# A minibinder for an Hpt domain protein, mutation by mutation

Target, the Hpt domain-containing protein from Poseidonocella sedimentorum: MGKVSELRRTECAGLEAAPLEILTRVLDPYQAEEVLCNALEELAVRLGHLERICAARDEAGIRMAASGVSKVAGRLGMIRLVQVAGDLQQSLSNDDQVARAAIEARLMRLGEASLMAFWERQEYGC

Starting minibinder, the first parent sequence: SSWLHRVLVIILAINPKRKHILEKYGITREIFEDIVEDLEEDGDIDSEKAEKLRRIGLEYYDS

Backbone model:
Amino acid sequence: MGKVSELRRTECAGLEAAPLEILTRVLDPYQAEEVLCNALEELAVRLGHLERICAARDEAGIRMAASGVSKVAGRLGMIRLVQVAGDLQQSLSNDDQVARAAIEARLMRLGEASLMAFWERQEYGC
Amino acid sequence: SSWLHRVLVIILAINPKRKHILEKYGITREIFEDIVEDLEEDGDIDSEKAEKLRRIGLEYYDS
């Protein structure tokens, strides 16, 4: 059965190719942690900004902010967050406010979940 | 408390040396304690993680 393998620590392998993870292998542990945490704080700030401009319905601002989120998330190896940020950008072409609002809410929840997963990984040494 | 404050508390748990983010983003003792309580009540963190966060808060706000 494949369900037990879903509880393995294979999630760590999915992040090994992330640009920031590769870079931090060559830095001392203190510098590596600083680089990672600076990127996490940047991600949080960009997502918080995105939430505010989504409430203001600033379409051009949303596109730019979502692109920024995608870039930082990509450096952190947060593949699903990159995907949802792209979905948000595409939703702007559809002019469907209900769908856009749903994607925005999903993005914010996934952002928090991604940070929780990062915390969990770090505590288990992945 | 805002979504941003909630995730910044999570980031502080990842790297407790960044306590100054509490001042930088205006996270008061009451806001911090409410966030930890909400995370635990929501099932997002267990009691061990909640205790770690409460210790971080005590060190900062009591200093």
């Amino acid at each position: 059965m494949g369900k037990v393998s879903e509880l393995r620590r294979t999630e760590c392998a999915g992040l090994e190719a992330a640009p920031l993870e590769i870079l931090t292998r060559v830095l001392d542990p203190y510098q590596a942690e600083e680089v990672l945490c600076n990127a996490l704080e940047e991600l949080a700030v960009r997502l918080g900004h995105l939430e505010r401009i989504c409430a203001a319905r600033d379409e051009a601002g949303i596109r730019m902010a979502a692109s920024g989120v995608s870039k930082v998330a990509g450096r952190l190896g947060m593949i699903r967050l990159v995907q949802v940020a792209g979905d948000l950008q595409q939703s702007l072409s559809n002019d469907d406010q209900v769908a856009r609002a749903a994607i925005e809410a999903r993005l914010m929840r996934l952002g928090e979940a991604s940070l929780m997963a990062f915390w969990e990984r770090q505590e288990y040494g992945c | 408390s805002s979504w941003l404050h909630r995730v910044l508390v999570i980031i502080l748990a990842i790297n407790p040396k960044r306590k100054h983010i509490l001042e930088k983003y205006g996270i008061t003792r009451e806001i911090f304690e409410d966030i930890v309580e909400d995370l635990e009540e929501d099932g997002d963190i267990d009691s061990e993680k909640a205790e770690k966060l409460r210790r971080i808060g005590l060190e900062y706000y009591d200093s």

Nothing here was tested at the bench; the structures and every effect on binding are a model's predictions.

## Round 1: W3->F + Y25->H

W3, in the binder's helix 1, packs on the target's A44, L47, G48 and M108, and its side chain H-bonds to the backbone of M108. Y25, in helix 2, H-bonds to the target's E41 and packs on E41 and V45. Is W3->F + Y25->H an upgrade?

Prediction: No, a downgrade, and a large one. F3 reaches L47, E51 and M108 but loses A44, G48 and the H-bond. H25 keeps only its H-bond to E41. Probably the smaller, less polar F and the lost packing at 25 both matter, but the pair can't be separated. The parent sequence stays.

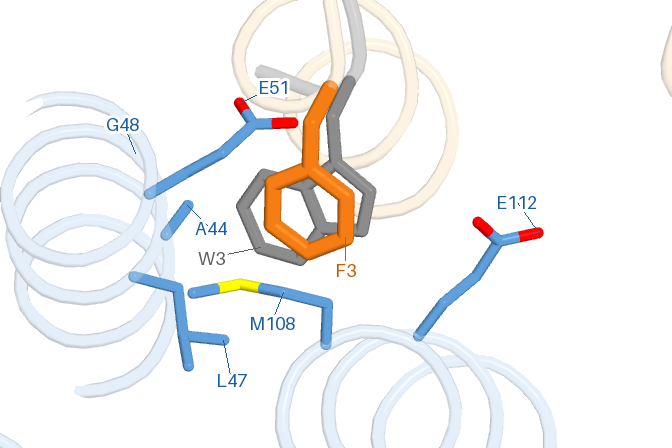
W3->F in close-up, with the old side chain gray, the new one orange and the target's A44, L47, G48, E51, M108 and E112 blue. Here and below, any dashes link polar atoms that lie close in one sampled model; only those that persist from model to model count as bonds in the text.

## Round 2: K49->I

K49, in helix 4, packs on the target's W119 and forms a salt bridge with E120. In which direction does K49->I push binding?

Prediction: Downward, by a wide margin. The model can't settle on a pose, so there are no new contacts to read. A likely reason is charge: I is greasy and neutral, and can't pair with E120. The parent sequence is unchanged.

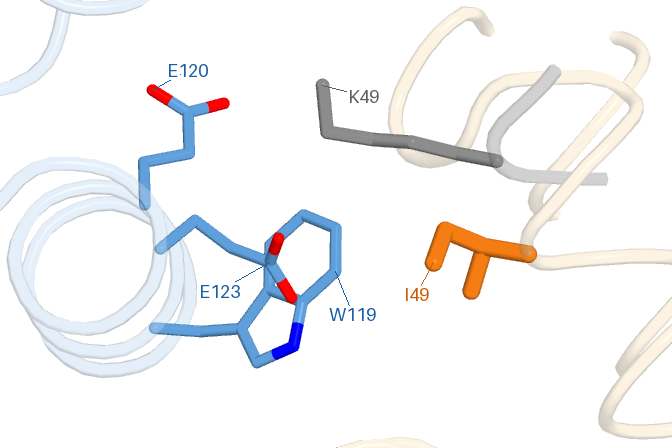
K49->I beside the target's W119, E120 and E123.

## Round 3: R6->N

R6, in helix 1, lies against the target's E112 and forms a salt bridge with it. Is binding to the target diminished in the R6->N variant?

Prediction: Yes, severely diminished. Again the model offers no pose it trusts. N is shorter and carries no charge, so the loss of the pairing with E112 is the likeliest explanation. R6 stays in the parent sequence.

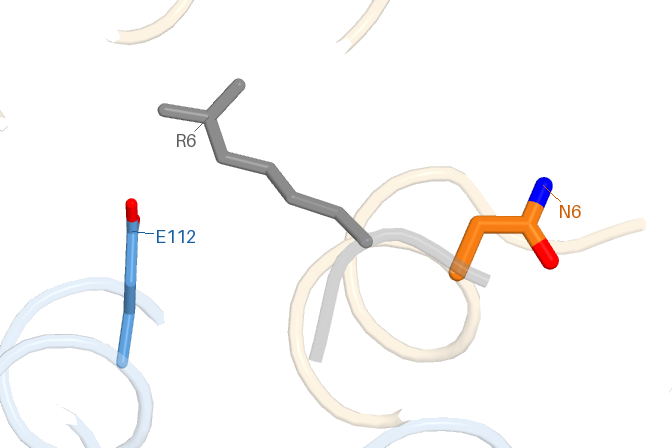
R6->N beside the target's E112.

## Round 4: I11->V + K52->N

I11, in helix 1, packs on the target's L40 and L115. K52, in helix 4, forms a salt bridge with E123. If it isn't too much trouble, could you let me know whether I11->V + K52->N is likely to hurt the interaction with the target?

Prediction: Yes, it likely hurts it, plainly though not drastically. V11 still packs on L40 and L115, while N52 hardly reaches E123. K49 picks up a salt bridge with E123, V7 and L8 both gain A44, and W3 loses its H-bond to the backbone of M108. The missing charge at 52 and the smaller side chain at 11 may each contribute; the round doesn't say which dominates. Neither mutation is kept.

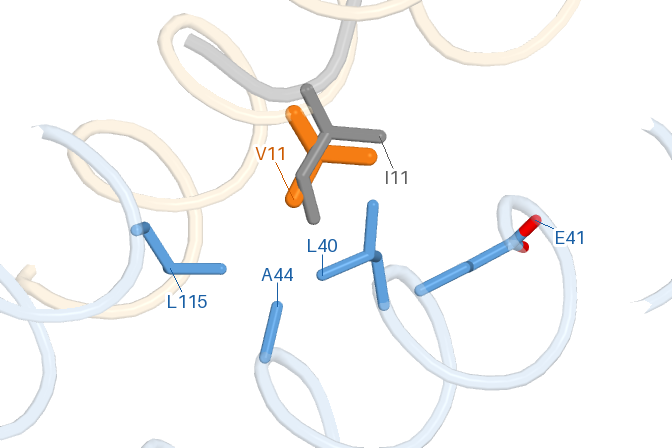
I11->V beside the target's L40, E41, A44 and L115.

## Round 5: A13->F

A13, in helix 1, is a small residue packed on the target's W119. Does A13->F leave the binding affinity of the binder intact?

Prediction: No, affinity drops steeply. Two aromatic rings might seem a natural match, yet the model finds no dependable pose. Perhaps F is simply too bulky for this spot. A13 remains.

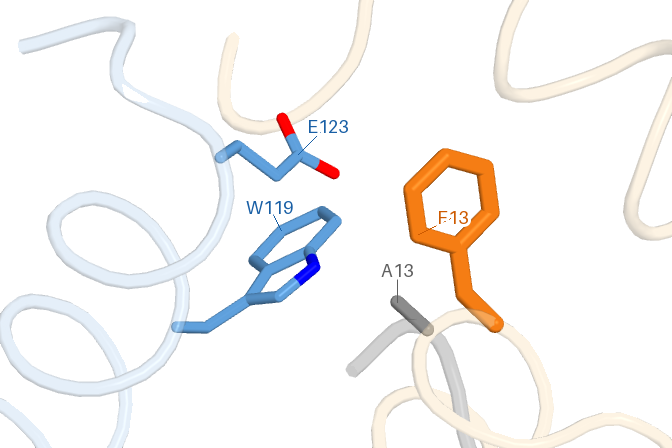
A13->F beside the target's W119 and E123.

## Round 6: K49->S + L53->A

Both residues sit in helix 4 and pack on the target's W119; K49 also forms a salt bridge with E120. I would like to ask, if you don't mind, whether K49->S + L53->A is bad news for the binding of the binder.

Prediction: Yes, it's very bad news. No reliable pose emerges. The pair removes a positive charge and shrinks two side chains that meet W119, which probably weakens this edge of the interface, though the shares can't be divided. The parent sequence holds.

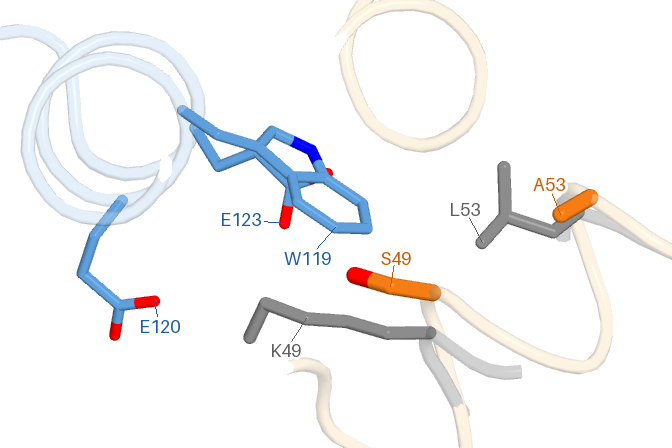
K49->S + L53->A laid onto the earlier design's pose, with the target's W119, E120 and E123.

## Round 7: L8->F + R18->H

L8, in helix 1, makes only slight contact with the target's E41 and A44. R18, in a loop, does much more: salt bridges with E34 and E41, packing on C37 and an H-bond to N38. Is L8->F + R18->H an upgrade?

Prediction: No, more of a sidegrade. F8 packs on E41, A44 and V45. H18 keeps C37 and H-bonds to E41, but loses both salt bridges and N38, and N15 loses its packing on E33. Gains at 8 may offset losses at 18. With no clear improvement, neither mutation is adopted.

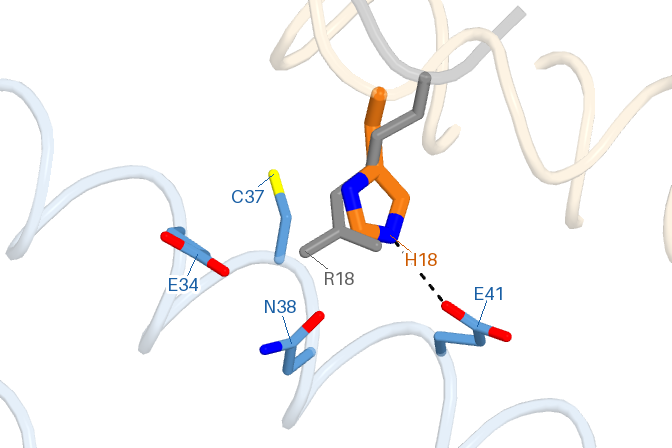
R18->H beside the target's E34, C37, N38 and E41.

## Round 8: I11->Y

I11 is back under study, still packed on the target's L40 and L115. In which direction does I11->Y push binding?

Prediction: Downward, and far. The side chain of Y11 H-bonds to the backbone of C37 and packs on C37, L40 and E41, but L115 is lost. Nearby, W3 trades L47, G48 and its H-bond to M108 for E51 and E112, and L4 gains V45. Y is larger and more polar than I, which probably suits this greasy spot poorly. The parent sequence keeps I11.

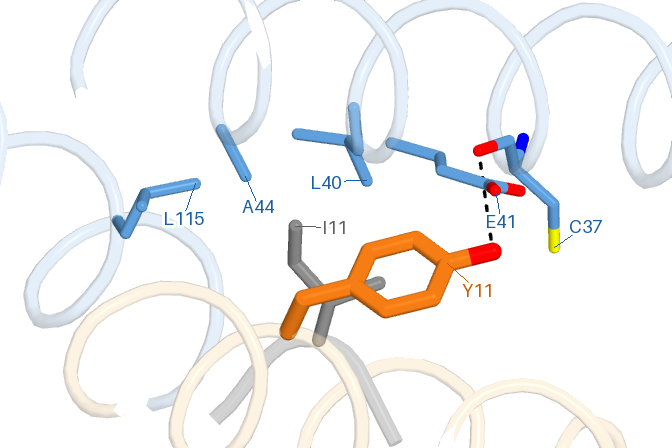
I11->Y beside the target's C37, L40, E41, A44 and L115.

## Round 9: K17->E + Y25->V

K17, in a loop, makes only marginal contact with the target's Y30 and E33. Y25 H-bonds to E41 and packs on E41 and V45. Is binding to the target diminished in the K17->E + Y25->V variant?

Prediction: Yes, greatly diminished, with no trustworthy pose. E17 would put a negative charge near E33, and V25 can't H-bond through its side chain. Either could be costly, and the round doesn't separate them. Both mutations are dropped.

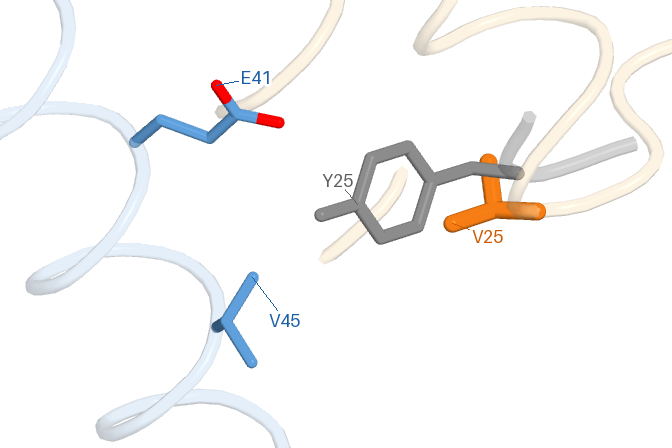
Y25->V beside the target's E41 and V45.

## Round 10: V7->L

V7, in helix 1, packs on the target's E112 and L115. If it isn't too much trouble, could you let me know whether V7->L is likely to hurt the interaction with the target?

Prediction: No, it should actually help, and clearly. L7 keeps E112 and L115 and adds A44 and L47, so the larger greasy side chain probably fills the site better. W3 and L4 shift just as they did with I11->Y, which suggests that shift isn't harmful in itself. L7 joins the parent sequence.

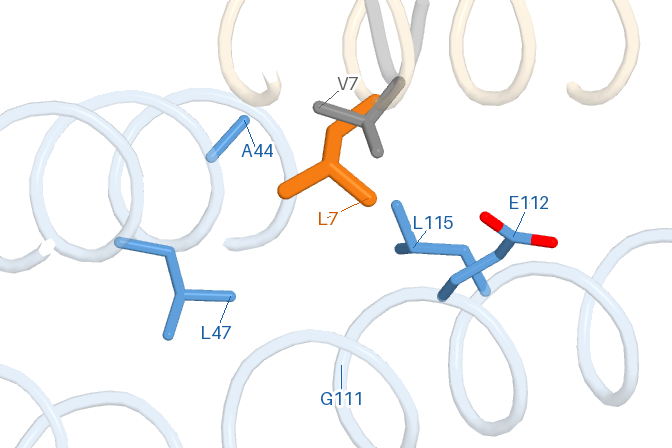
V7->L beside the target's A44, L47, G111, E112 and L115.

## Round 11: A13->V + D44->Y

A13 packs on the target's W119. D44, in a loop, places its negative charge close to that of E112. Does A13->V + D44->Y leave the binding affinity of the binder intact?

Prediction: No, affinity drops heavily. Y44 packs on E112, but V13 has little contact with W119. Elsewhere L8 loses A44, I45 loses M116, and I11 swaps L115 for E41. Added bulk at both positions may disturb the packing, though neither mutation can be singled out. The parent sequence, with L7, stands.

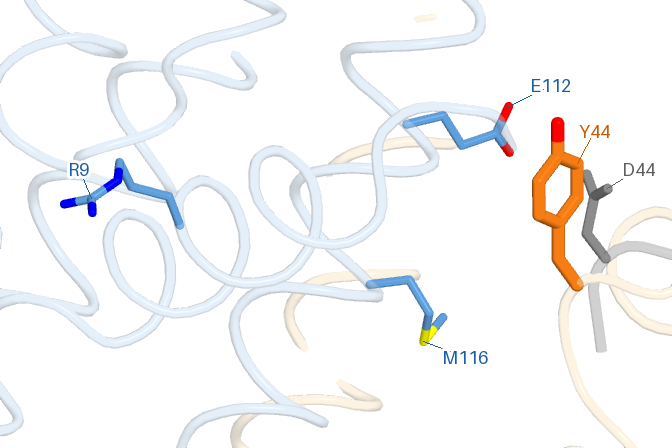
D44->Y beside the target's R9, E112 and M116.

## Round 12: L4->Y + K24->D

L4, in helix 1, packs on the target's A44 and V45. K24, in helix 2, forms a salt bridge with E41. I would like to ask, if you don't mind, whether L4->Y + K24->D is bad news for the binding of the binder.

Prediction: Yes, it's bad news, to a moderate degree. Y4 packs on G48 instead, and D24 has no steady partner. W3 regains L47 but loses E112, R6 packs on E112, and I21 reaches E41. Reversing the charge facing E41 is a probable cost, with the lost packing at 4 another candidate. Neither mutation is kept.

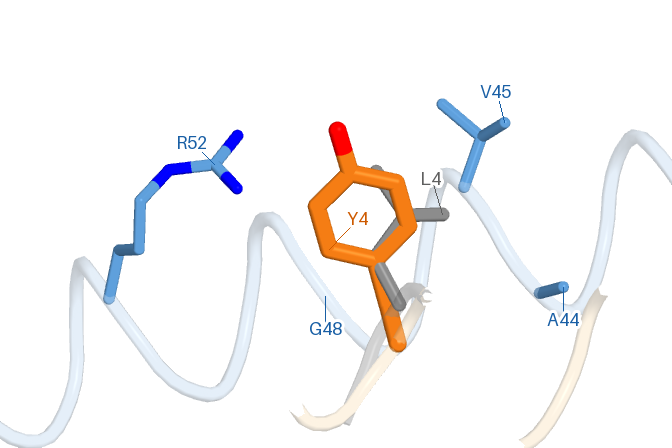
L4->Y beside the target's A44, V45, G48 and R52.

## Round 13: R18->H + D44->T

R18 has its salt bridges with the target's E34 and E41, its packing on C37 and its H-bond to N38. D44 is still near E112, like charge facing like. Is R18->H + D44->T an upgrade?

Prediction: No, more of a sidegrade. H18 keeps C37 and H-bonds to E41. T44 packs on E112 and M116, while I45 gains W119 and K49 gains M116. Easing the repulsion at 44 may balance the charge pairing lost at 18. The parent sequence doesn't change.

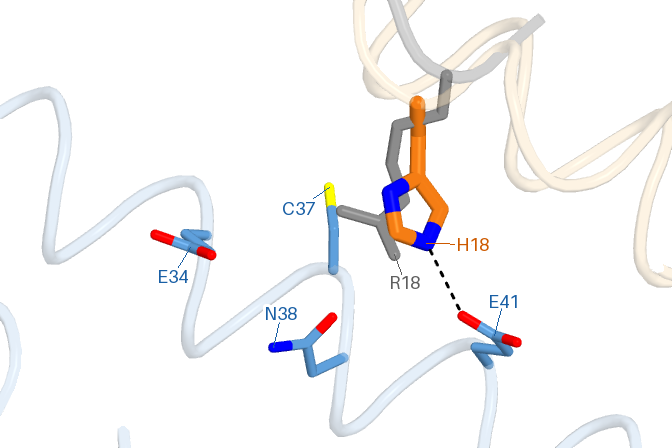
R18->H beside the target's E34, C37, N38 and E41.

## Round 14: L8->E + D44->R

L8 now packs on the target's A44, and D44 keeps its uneasy place near E112. In which direction does L8->E + D44->R push binding?

Prediction: Downward, steeply, and without a confident pose. R44 might be expected to suit E112, but any such benefit doesn't rescue the pair. E8 brings a negative charge to a greasy contact near the acidic E41, a plausible cause that this round can't isolate. Both mutations are set aside.

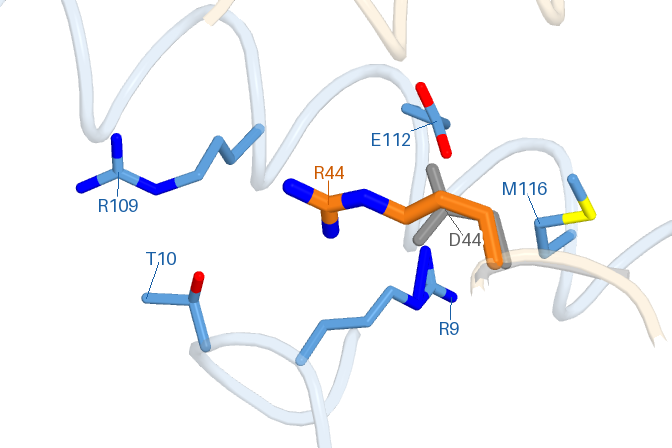
D44->R laid onto the earlier design's pose, with the target's R9, T10, R109, E112 and M116.

## Round 15: A13->G + D44->V

A13 packs on the target's W119, and D44 sits by E112. Is binding to the target diminished in the A13->G + D44->V variant?

Prediction: No; it is clearly enhanced. G13 barely meets W119, while V44 packs on E112 and M116. The backbone of W3 H-bonds to E51, and K49 gains M116 and a salt bridge with E123. I10 loses E112 and I14 loses F118. Replacing a repelled charge with a greasy side chain beside M116 probably helps, but the part played by G13 is unknown. Both mutations enter the parent sequence.

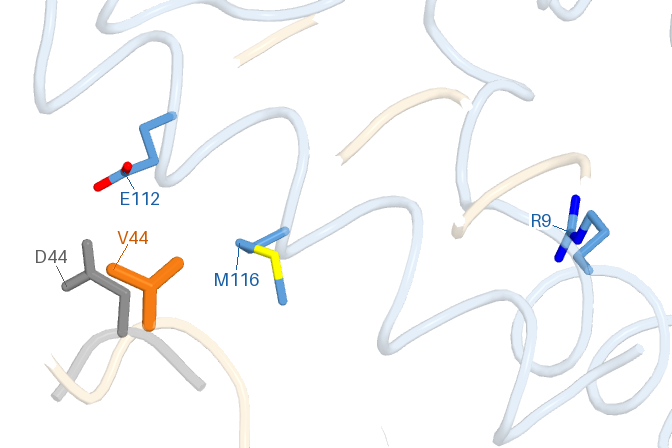
D44->V beside the target's R9, E112 and M116.

## Round 16: G13->W

G13, in helix 1, has almost no contact with the target's W119. If it isn't too much trouble, could you let me know whether G13->W is likely to hurt the interaction with the target?

Prediction: Yes, it likely hurts it, and badly. W13 does pack on W119, and I10 regains E112. But W3 loses R109 and its backbone H-bond to E51, and L4 loses A44. The large side chain probably costs more in the surrounding fit than it earns from W119. G13 stays.

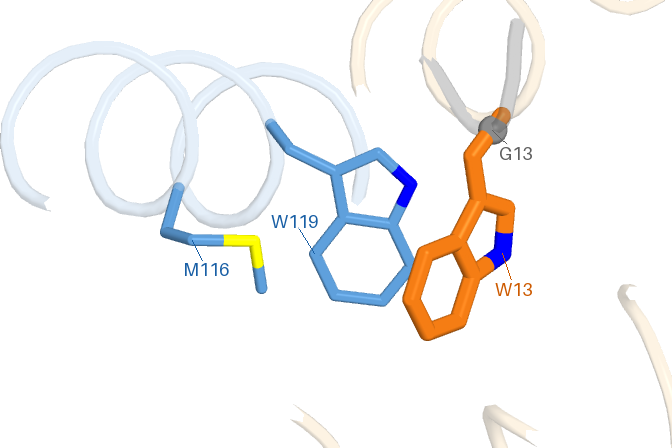
G13->W beside the target's M116 and W119.

## The best design

Best design overall: SSWLHRLLVIILGINPKRKHILEKYGITREIFEDIVEDLEEDGVIDSEKAEKLRRIGLEYYDS

It carries V7->L, A13->G and D44->V, and is predicted to bind far better than the starting minibinder.

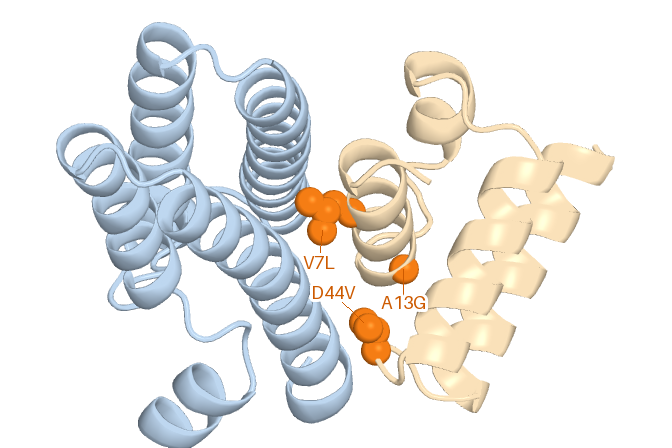
The whole final complex, target pale blue and binder pale orange, with the side chains that differ from the start as orange spheres.

## What this target wants from a binder

The predictions favor a greasy face on helix 1, set against the target's A44, L47, L115 and neighboring residues. Position 7 gives the clearest lesson, since L beats V there with nothing else changed. Position 11 favors I: Y alone is far worse, and V is worse in company with K52->N. L at 4 and W at 3 look worth keeping, though their replacements were only tried in pairs. Position 8 seems to accept L or F; E fares badly there, but alongside D44->R.

Around that face, the target is rich in acidic residues, and positive side chains suit them. R6 opposite E112 and K49 near E120 and E123 are the firmest cases, because replacing either one alone is predicted to be very costly. K24 facing E41 fits the same pattern, with less certainty. R18 appears more forgiving: H at 18 comes out level twice, each time with a partner mutation. Y25 is best left alone, though both of its replacements came in pairs.

Position 13 favors something small. F and W each fail alone, so an aromatic neighbor such as W119 isn't by itself an invitation to add another ring. Position 44 favors losing its negative charge near E112, and V is the most promising choice. Losing that charge isn't enough, however, as the pairs containing Y or R do poorly.

What to avoid, then, is negative charge facing the acidic patches, bulk at 13, and trust in contact gains alone: several variants gain new contacts and are still predicted to bind worse.